The starting design is a 91-residue minibinder directed at a Streptomyces protein annotated as alpha-amylase, of which the sequence here may be one domain. All structures and binding outcomes are computational estimates, and none has been measured.

Target: MAVLTTAGAAAAAPAAGEGESAPGCVQYAATWRYTHVTNACDTAYRLTVEYTDGTAVPCRDAQPGATVTFPGYGPGGNGVLRVRLCQPPR

Starting design: NNMSLKDRLIELIAKAIYKILWFVMARIEDRIMERLEERVRRLMPGLSPRERESLRDRMQVALEKILGRIMERIMERVKRALRRIIDRIMQ

Structure prediction before any mutation:
């Protein structure tokens, strides 16, 4: 189902170093085709989506309040494990 | 897994039909988005590239909700039709 307009769960996101799970203020909705990620935080993040099959998608910058769209997993649906932080460029 | 033979056959065929539907709906989505983006360029020529990208993503989310519901309704009807056909054949 589509992303709810209410704030996503702010429950304790795993404390993690670089390249770990995105904060709880980063929300996502998987559709039949794409994964839409909304950065409801006050900080810009560089994000990617991890899928259950290990498929990698390119990292994208998400400004505060922005929704960015990531490729999904095709007709098998989106099997999202999590949204995670990308390593910054060197 | 307690699925009957009939249920397994229905799900197998429905899955194949869904893959076809998925590609058809993806093309429809792409065509609709192209037309919406062209309309935005004409009606809102002053949007920055960032504002344009944000609007495109919002439009796409909304369109995907609509198309997703249509796909669900189609697949419900497909499964019901398959059940009727398979029940008839396997009696």
């Amino acid at each position: 189902m589509a992303v709810l307009t209410t704030a996503g769960a702010a429950a304790a996101a795993p404390a993690a170093g670089e390249g770990e799970s995105a904060p709880g203020c980063v929300q996502y909705a998987a559709t039949w085709r794409y994964t839409h990620v909304t950065n409801a935080c006050d900080t810009a993040y560089r994000l990617t989506v991890e899928y259950t099959d290990g498929t990698a998608v390119p990292c994208r910058d998400a400004q505060p309040g922005a929704t960015v769209t990531f490729p999904g997993y095709g007709p098998g649906g989106n099997g999202v494990l999590r949204v995670r932080l990308c390593q910054p460029p060197r | 897994n307690n699925m009957s033979l009939k249920d397994r056959l229905i799900e197998l065929i429905a899955k194949a039909i869904y893959k076809i539907l998925w590609f058809v709906m993806a093309r429809i989505e792409d065509r609709i988005m192209e037309r919406l983006e062209e309309r935005v360029r004409r009606l809102m020529p002053g949007l920055s590239p960032r504002e344009r990208e944000s609007l495109r993503d919002r439009m796409q989310v909304a369109l995907e909700k609509i198309l997703g519901r249509i796909m669900e309704r189609i697949m419900e009807r497909v499964k019901r039709a398959l059940r009727r056909i398979i029940d008839r054949i396997m009696q």

The binder meets the target with two helices. Helix 1 lies along target loops: binder Y18, K19, W22 and F23 rest against target P75, while E29 and D30 form salt bridges with target R33. Helix 2 crosses target strands, with binder E53 paired to target R60, D57 hydrogen-bonded to target T69, and E64 to target T31 and H36. Both helices contact target W32. Each new design is compared with the working design, the best one so far.

## Design 1: E64W and L67F

Together, E64W and L67F appear to impair predicted binding severely. In the working design, binder E64 hydrogen-bonds to target T31 and H36, and L67 lies against target W32. The variant has no reliable pose. Two larger aromatic side chains may crowd this part of helix 2, but their effects cannot be separated.

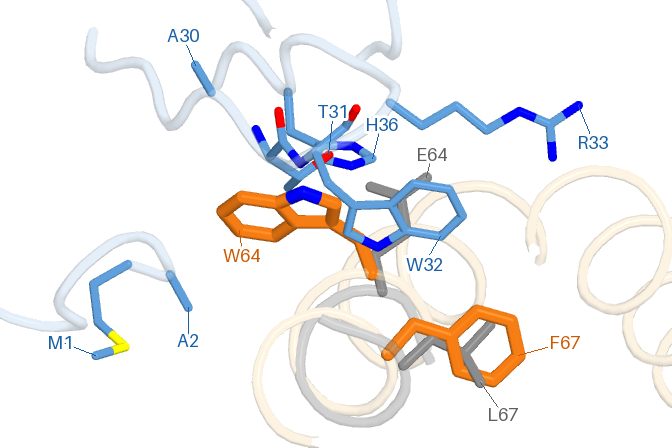
E64W and L67F laid onto the earlier pose near target T31, W32, R33 and H36, with old side chains gray, new ones orange and target residues blue. Throughout, dashed lines are the polar contacts of just the one model drawn; the text counts only contacts that most of the models share.

## Design 2: M25L

Applied to the working design, M25L is predicted to be binding-neutral. Leucine rests against target W32 as methionine does, suggesting that either hydrophobic side chain can cover the indole from this helix 1 position. M25 stays.

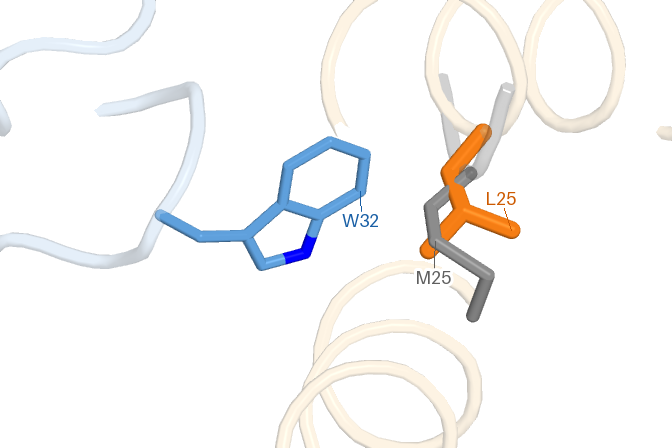
M25L beside target W32.

## Design 3: D30E and E64W

If the binder takes on D30E and E64W, its modelled engagement will likely be greatly impaired. No dependable pose emerges. D30E lengthens the salt-bridge partner of target R33 without changing its charge, whereas E64W removes a hydrogen-bonding carboxylate. The tryptophan, shared with design 1, is the likelier cause, although it is not isolated.

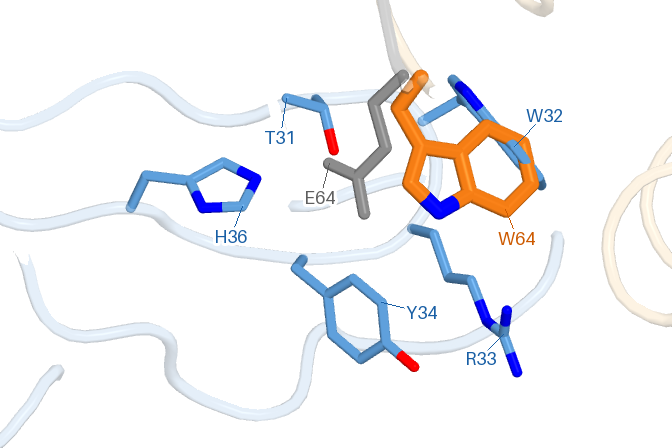
E64W laid onto the earlier pose near target T31, W32, Y34 and H36.

## Design 4: E64W and K65E

E64W with K65E appears to weaken predicted binding. Binder W64 lies against target Y34 and H36 and keeps its backbone hydrogen bond to target W32, but the side-chain bonds to T31 and H36 disappear. Binder position 65 has no stable contact before or after. Elsewhere, binder E29 leaves target W32 and binder R27 approaches the like-charged target R33. Aromatic contact seems a poor replacement for the glutamate's bonds.

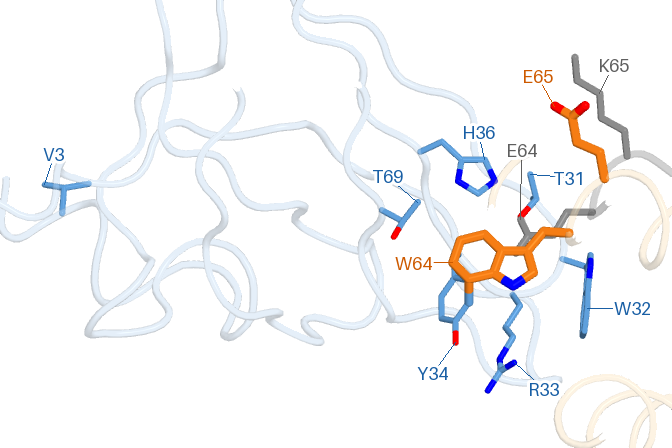
E64W and K65E with target T31, W32, Y34 and H36.

## Design 5: Y18Q and E64L

Applied together, Y18Q and E64L strongly disfavor binding in the model, which cannot place the binder with confidence. Y18Q removes an aromatic ring that touches target P75, and E64L puts a nonpolar group between the polar target T31 and H36. Either could contribute, though the result fits a need for glutamate at binder position 64.

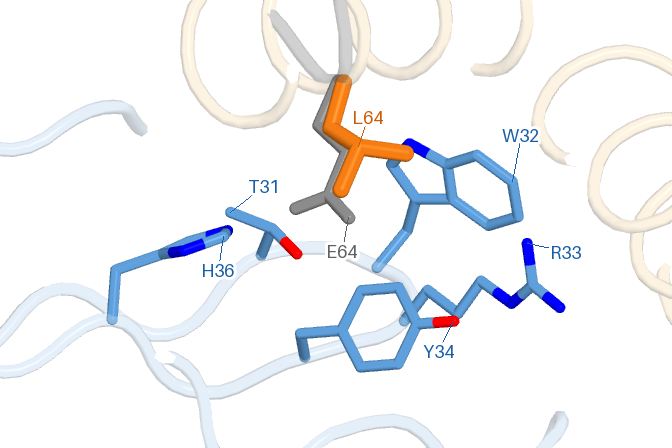
E64L laid onto the earlier pose near target T31, Y34 and H36.

## Design 6: Q60K

If the binder takes on Q60K, its predicted engagement will likely be preserved. On helix 2, lysine keeps the glutamine's contact with target Y34 and also reaches target T69, without hydrogen-bonding to either. Binder E29 loses contact with target W32. Added length and positive charge bring no evident gain, and the edit is not kept.

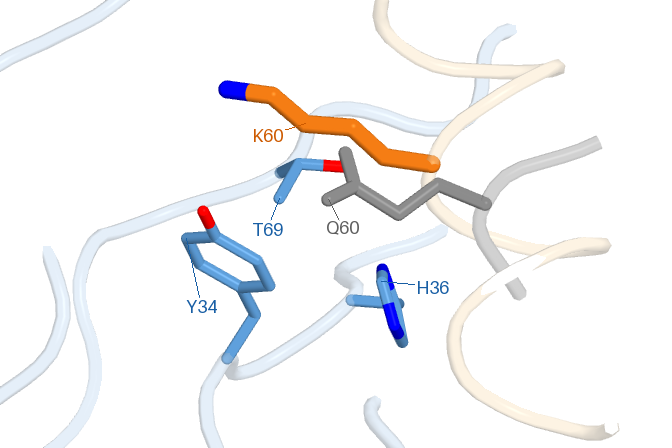
Q60K with target Y34, H36 and T69.

## Design 7: F23N and D30N

F23N with D30N appears to improve predicted binding. On helix 1, N23 only grazes target P75, which the phenylalanine lay against, and N30 trades the salt bridge with target R33 for a hydrogen bond. Across the interface, binder Q60 gains hydrogen bonds to target Y34 and T69. A small reseating of the binder may explain the gain, which cannot be credited to either edit alone. Both enter the working design.

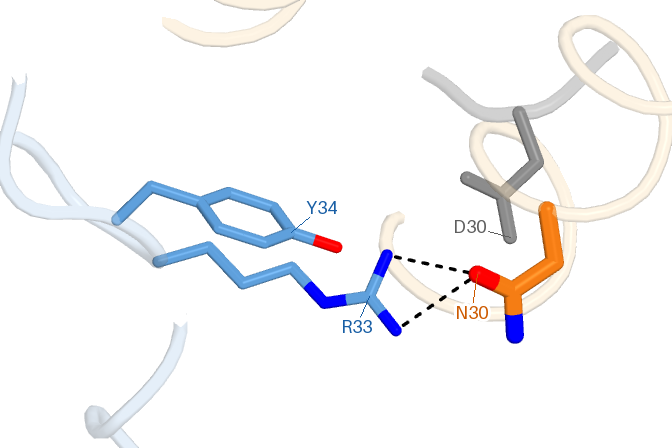
D30N with target R33 and Y34.

## Design 8: Q60R

Applied to the new working design, Q60R is predicted to favor binding. The arginine gives up the glutamine's hydrogen bond to target Y34, keeps the one to target T69, and lies against both residues. Its long chain and flat guanidinium group plausibly suit a strand surface offering both an aromatic ring and a hydroxyl. Q60R is carried forward.

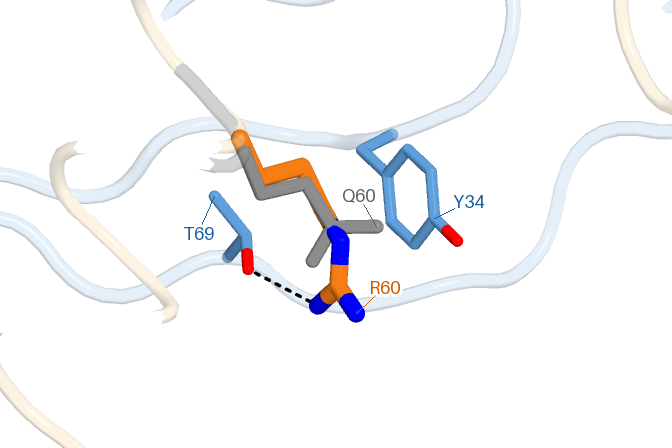
Q60R with target Y34 and T69.

## Design 9: W22F and E64S

If the binder takes on W22F and E64S, its computed engagement will likely be impaired. Binder F22 still touches target W32, G74 and P75, but loses R33 and lacks the indole NH that bonds to the W32 backbone. Binder S64 retains a hydrogen bond to target T31, yet no longer reaches H36 or bonds to the Y34 backbone. Binder E29 gains a bond to target Y34, while binder D57 and R60 lose bonds to target T69. Either edit may contribute, and neither is kept.

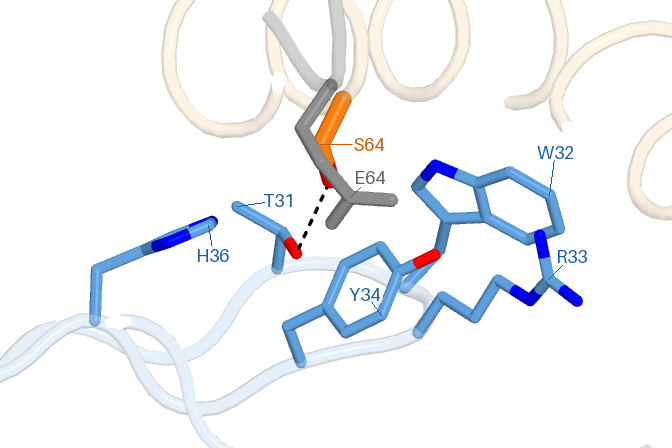
E64S with target T31, W32, Y34 and H36.

## Design 10: E64F

E64F appears to impair predicted binding severely. The ring contacts target T31, Y34 and H36, but cannot make the glutamate's hydrogen bonds to T31 and the Y34 backbone. Binder D57 and R60 also lose bonds to target T69. This single edit shows that position 64 matters in itself, probably because its carboxylate holds helix 2 in register.

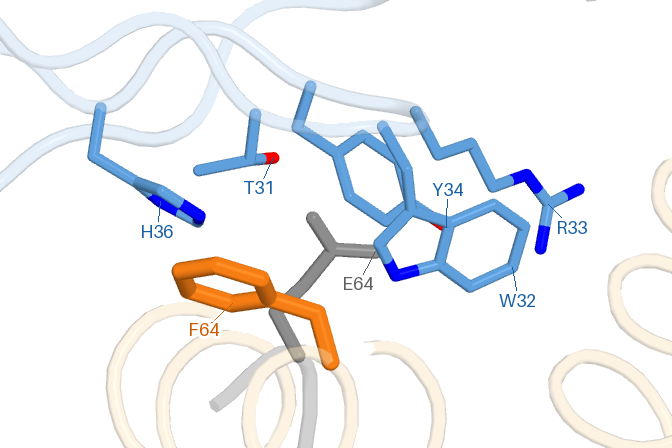
E64F with target T31, W32, Y34 and H36.

## Design 11: D57N and R60N

Applied together, D57N and R60N are predicted to disfavor binding strongly. Binder D57 forms a salt bridge with target R60, touches target V68 and hydrogen-bonds to target T69, whereas N57 holds no lasting contact. Binder N60 loses T69 and only brushes target Y34. Although binder Y18 and E64 gain contacts, this stretch of helix 2 largely lets go of the strands, which probably explains the loss.

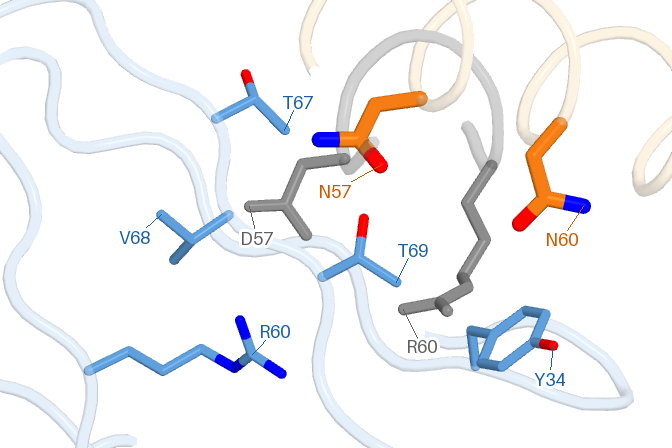
Binder edits D57N and R60N with target Y34, R60, V68 and T69.

## Design 12: E53K

If the binder takes on E53K, its predicted engagement will likely be greatly impaired. The glutamate's salt bridge with target R60 disappears, and lysine finds no stable partner. Nearby binder D57 also loses its bridge to that arginine and its bond to the target T69 backbone. Charge repulsion plausibly disturbs this whole end of helix 2.

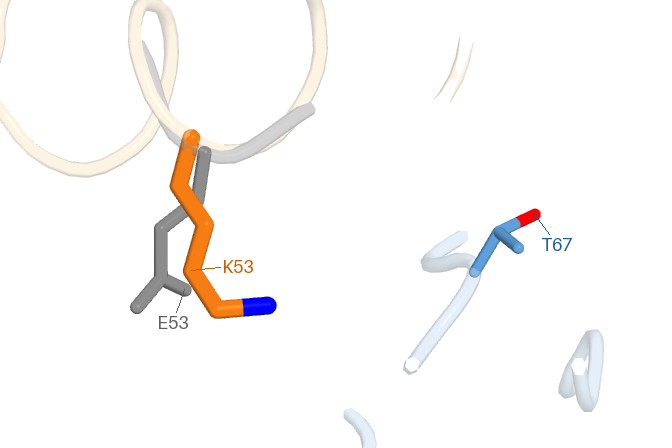
E53K near target T67, with the old binder laid onto the new pose.

## Design 13: M25F

M25F appears to have no real effect on predicted binding. Phenylalanine takes over the contact with target W32. As with leucine, the shape of the hydrophobic group seems to matter little, and an aromatic ring offers no advantage. M25 is retained.

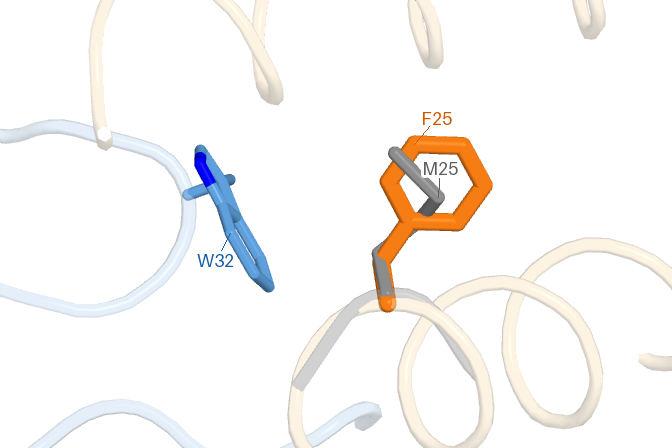
M25F beside target W32.

## Design 14: D57A and V61E

Applied together, D57A and V61E are binding-neutral in the model. Binder A57 gives up the salt bridge and hydrogen bonds but touches target T67 and V68, while binder E61 keeps the valine's contact with target H36 and adds target A29. Binder R60 leaves target T69, and binder R50 and S54 reach target Q63 and A66. New contacts may offset those lost, so the polar network around T69 seems replaceable. The edits are not adopted.

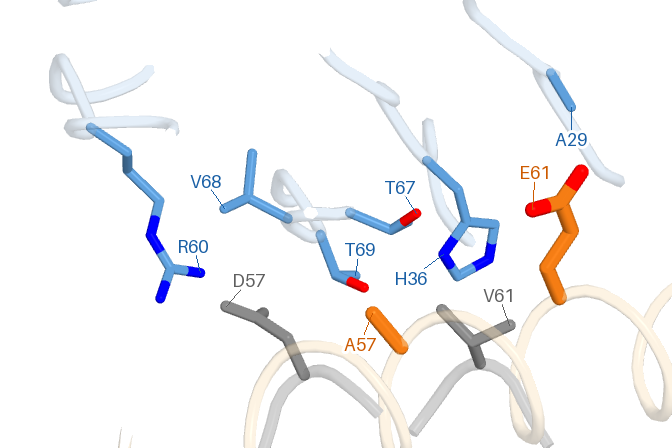
D57A and V61E with target A29, H36, R60, T67, V68 and T69.

## Design 15: L47R and R60K

If the binder takes on L47R and R60K, its modelled engagement will likely be greatly impaired. Binder K60 still lies against target Y34 and T69 but lacks the arginine's hydrogen bond to T69. Binder position 47, in a loop, has no stable target contact in either form, and binder E64 gains contacts. These changes do not explain so large a loss. Lysine may substitute poorly for arginine, or L47R may unsettle the binder's loop.

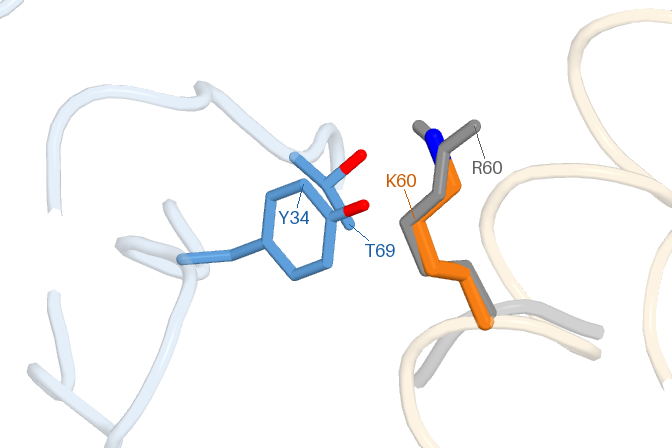
Binder edit R60K with target Y34 and T69.

## Design 16: W22H

W22H appears to leave predicted binding unchanged. Histidine keeps the hydrogen bond to the target W32 backbone, adds one to the target Y73 backbone, and still touches W32, G74 and P75, though not R33. A smaller ring seems sufficient here when it can also hydrogen-bond. W22 stays.

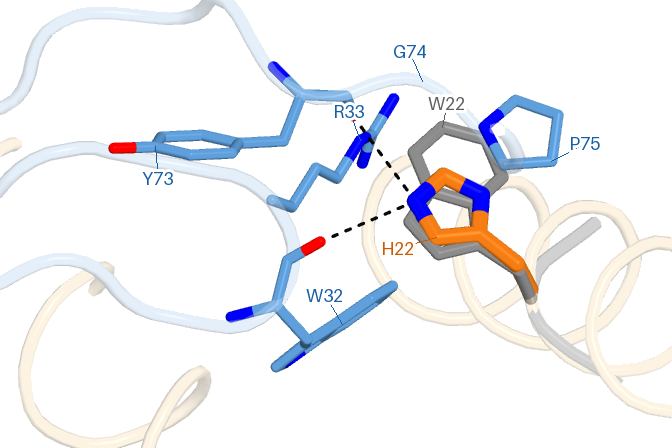
W22H with target W32, R33, Y73, G74 and P75.

## Design 17: E53D

Applied to the working design, E53D is expected to be binding-neutral. The shorter aspartate scarcely reaches target R60, so the glutamate's salt bridge seems dispensable. This suggests that E53K suffers more from introducing a positive charge than from removing that bridge. E53 is retained.

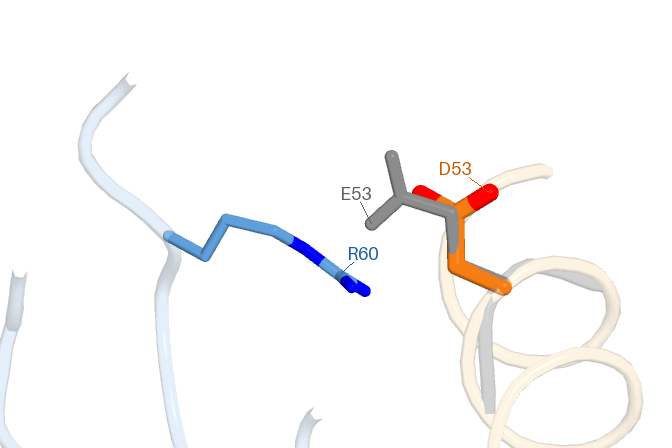
E53D beside target R60.

## Design 18: W22R and A26G

If the binder takes on W22R and A26G, its predicted engagement will likely be impaired. Like histidine, binder R22 bonds to the backbones of target W32 and Y73, but it brings a positive charge close to target R33. Binder G26 keeps its backbone bond to R33 while losing the alanine's nonpolar contact. Binder K19 and E64 lose touch with target P75 and H36, respectively. Repulsion and a more flexible helix could both contribute.

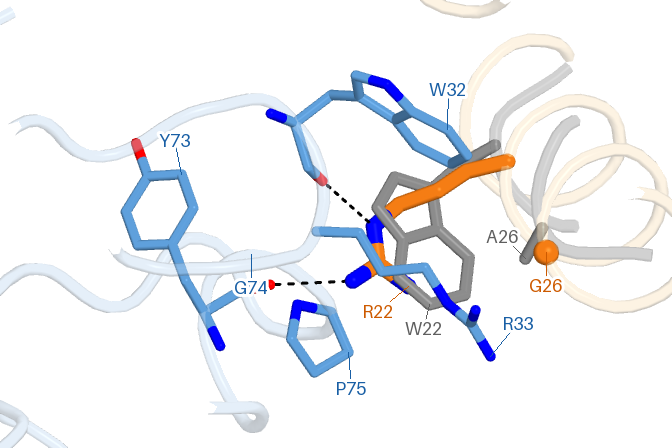
W22R and A26G with target W32, R33, Y73, G74 and P75.

## Design 19: M25K and E64S

M25K with E64S appears to impair predicted binding severely, and no trustworthy pose is found. Lysine puts a charge where hydrophobic side chains cover target W32, and serine shortens the side chain that spans target T31, Y34 and H36. The loss exceeds that of design 9, which also contains E64S, but the differing partner edits leave the share of M25K uncertain.

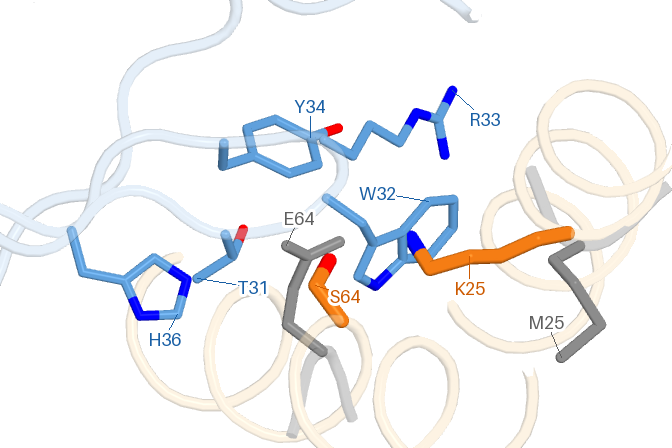
E64S and M25K laid onto the earlier pose near target T31, W32, Y34 and H36.

## The final design

The overall best is design 8, which carries F23N, D30N and Q60R. It is predicted to bind far better than the starting design, and its interface is modelled with confidence.

Final design: NNMSLKDRLIELIAKAIYKILWNVMARIENRIMERLEERVRRLMPGLSPRERESLRDRMRVALEKILGRIMERIMERVKRALRRIIDRIMQ

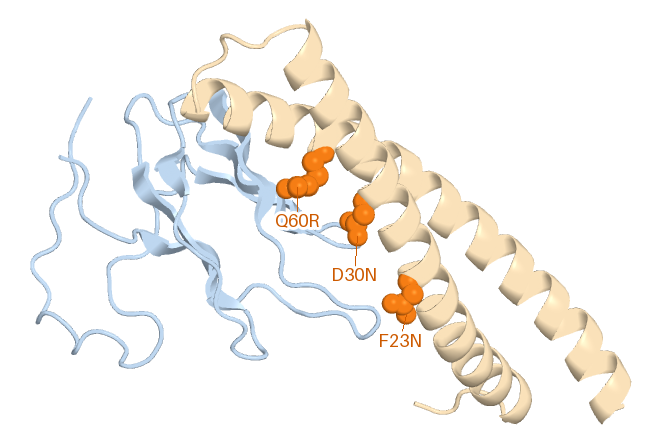
The whole final complex, with the target pale blue, the binder pale orange and the side chains that differ from the start as orange spheres.

## What the target wants

On helix 2, the predictions favor glutamate at binder position 64, bonded to target T31 and the Y34 backbone and lying against W32 and H36. Every design that replaces it fares worse, although only phenylalanine is tested alone. They favor arginine at binder position 60, across target Y34 and T69, and either acidic residue at position 53, facing target R60. Binder D57 links target R60 and T69, but alanine is tolerated there alongside V61E.

On helix 1, the predictions favor a hydrogen-bonding ring, tryptophan or histidine, at binder position 22, against target W32, G74 and P75. Methionine, leucine and phenylalanine serve about equally at position 25, which covers target W32 along with binder L67 and M71. Near target R33, the best design keeps binder A26 and E29 and uses a neutral hydrogen bond from N30, an edit favored jointly with N23.

The predictions argue against aromatic, nonpolar or short replacements for binder E64, and against positive charge at position 53. Less certainly, because the evidence comes from paired edits, they also disfavor positive charge at binder positions 22 and 25, glycine at 26, and asparagines at 57 and 60.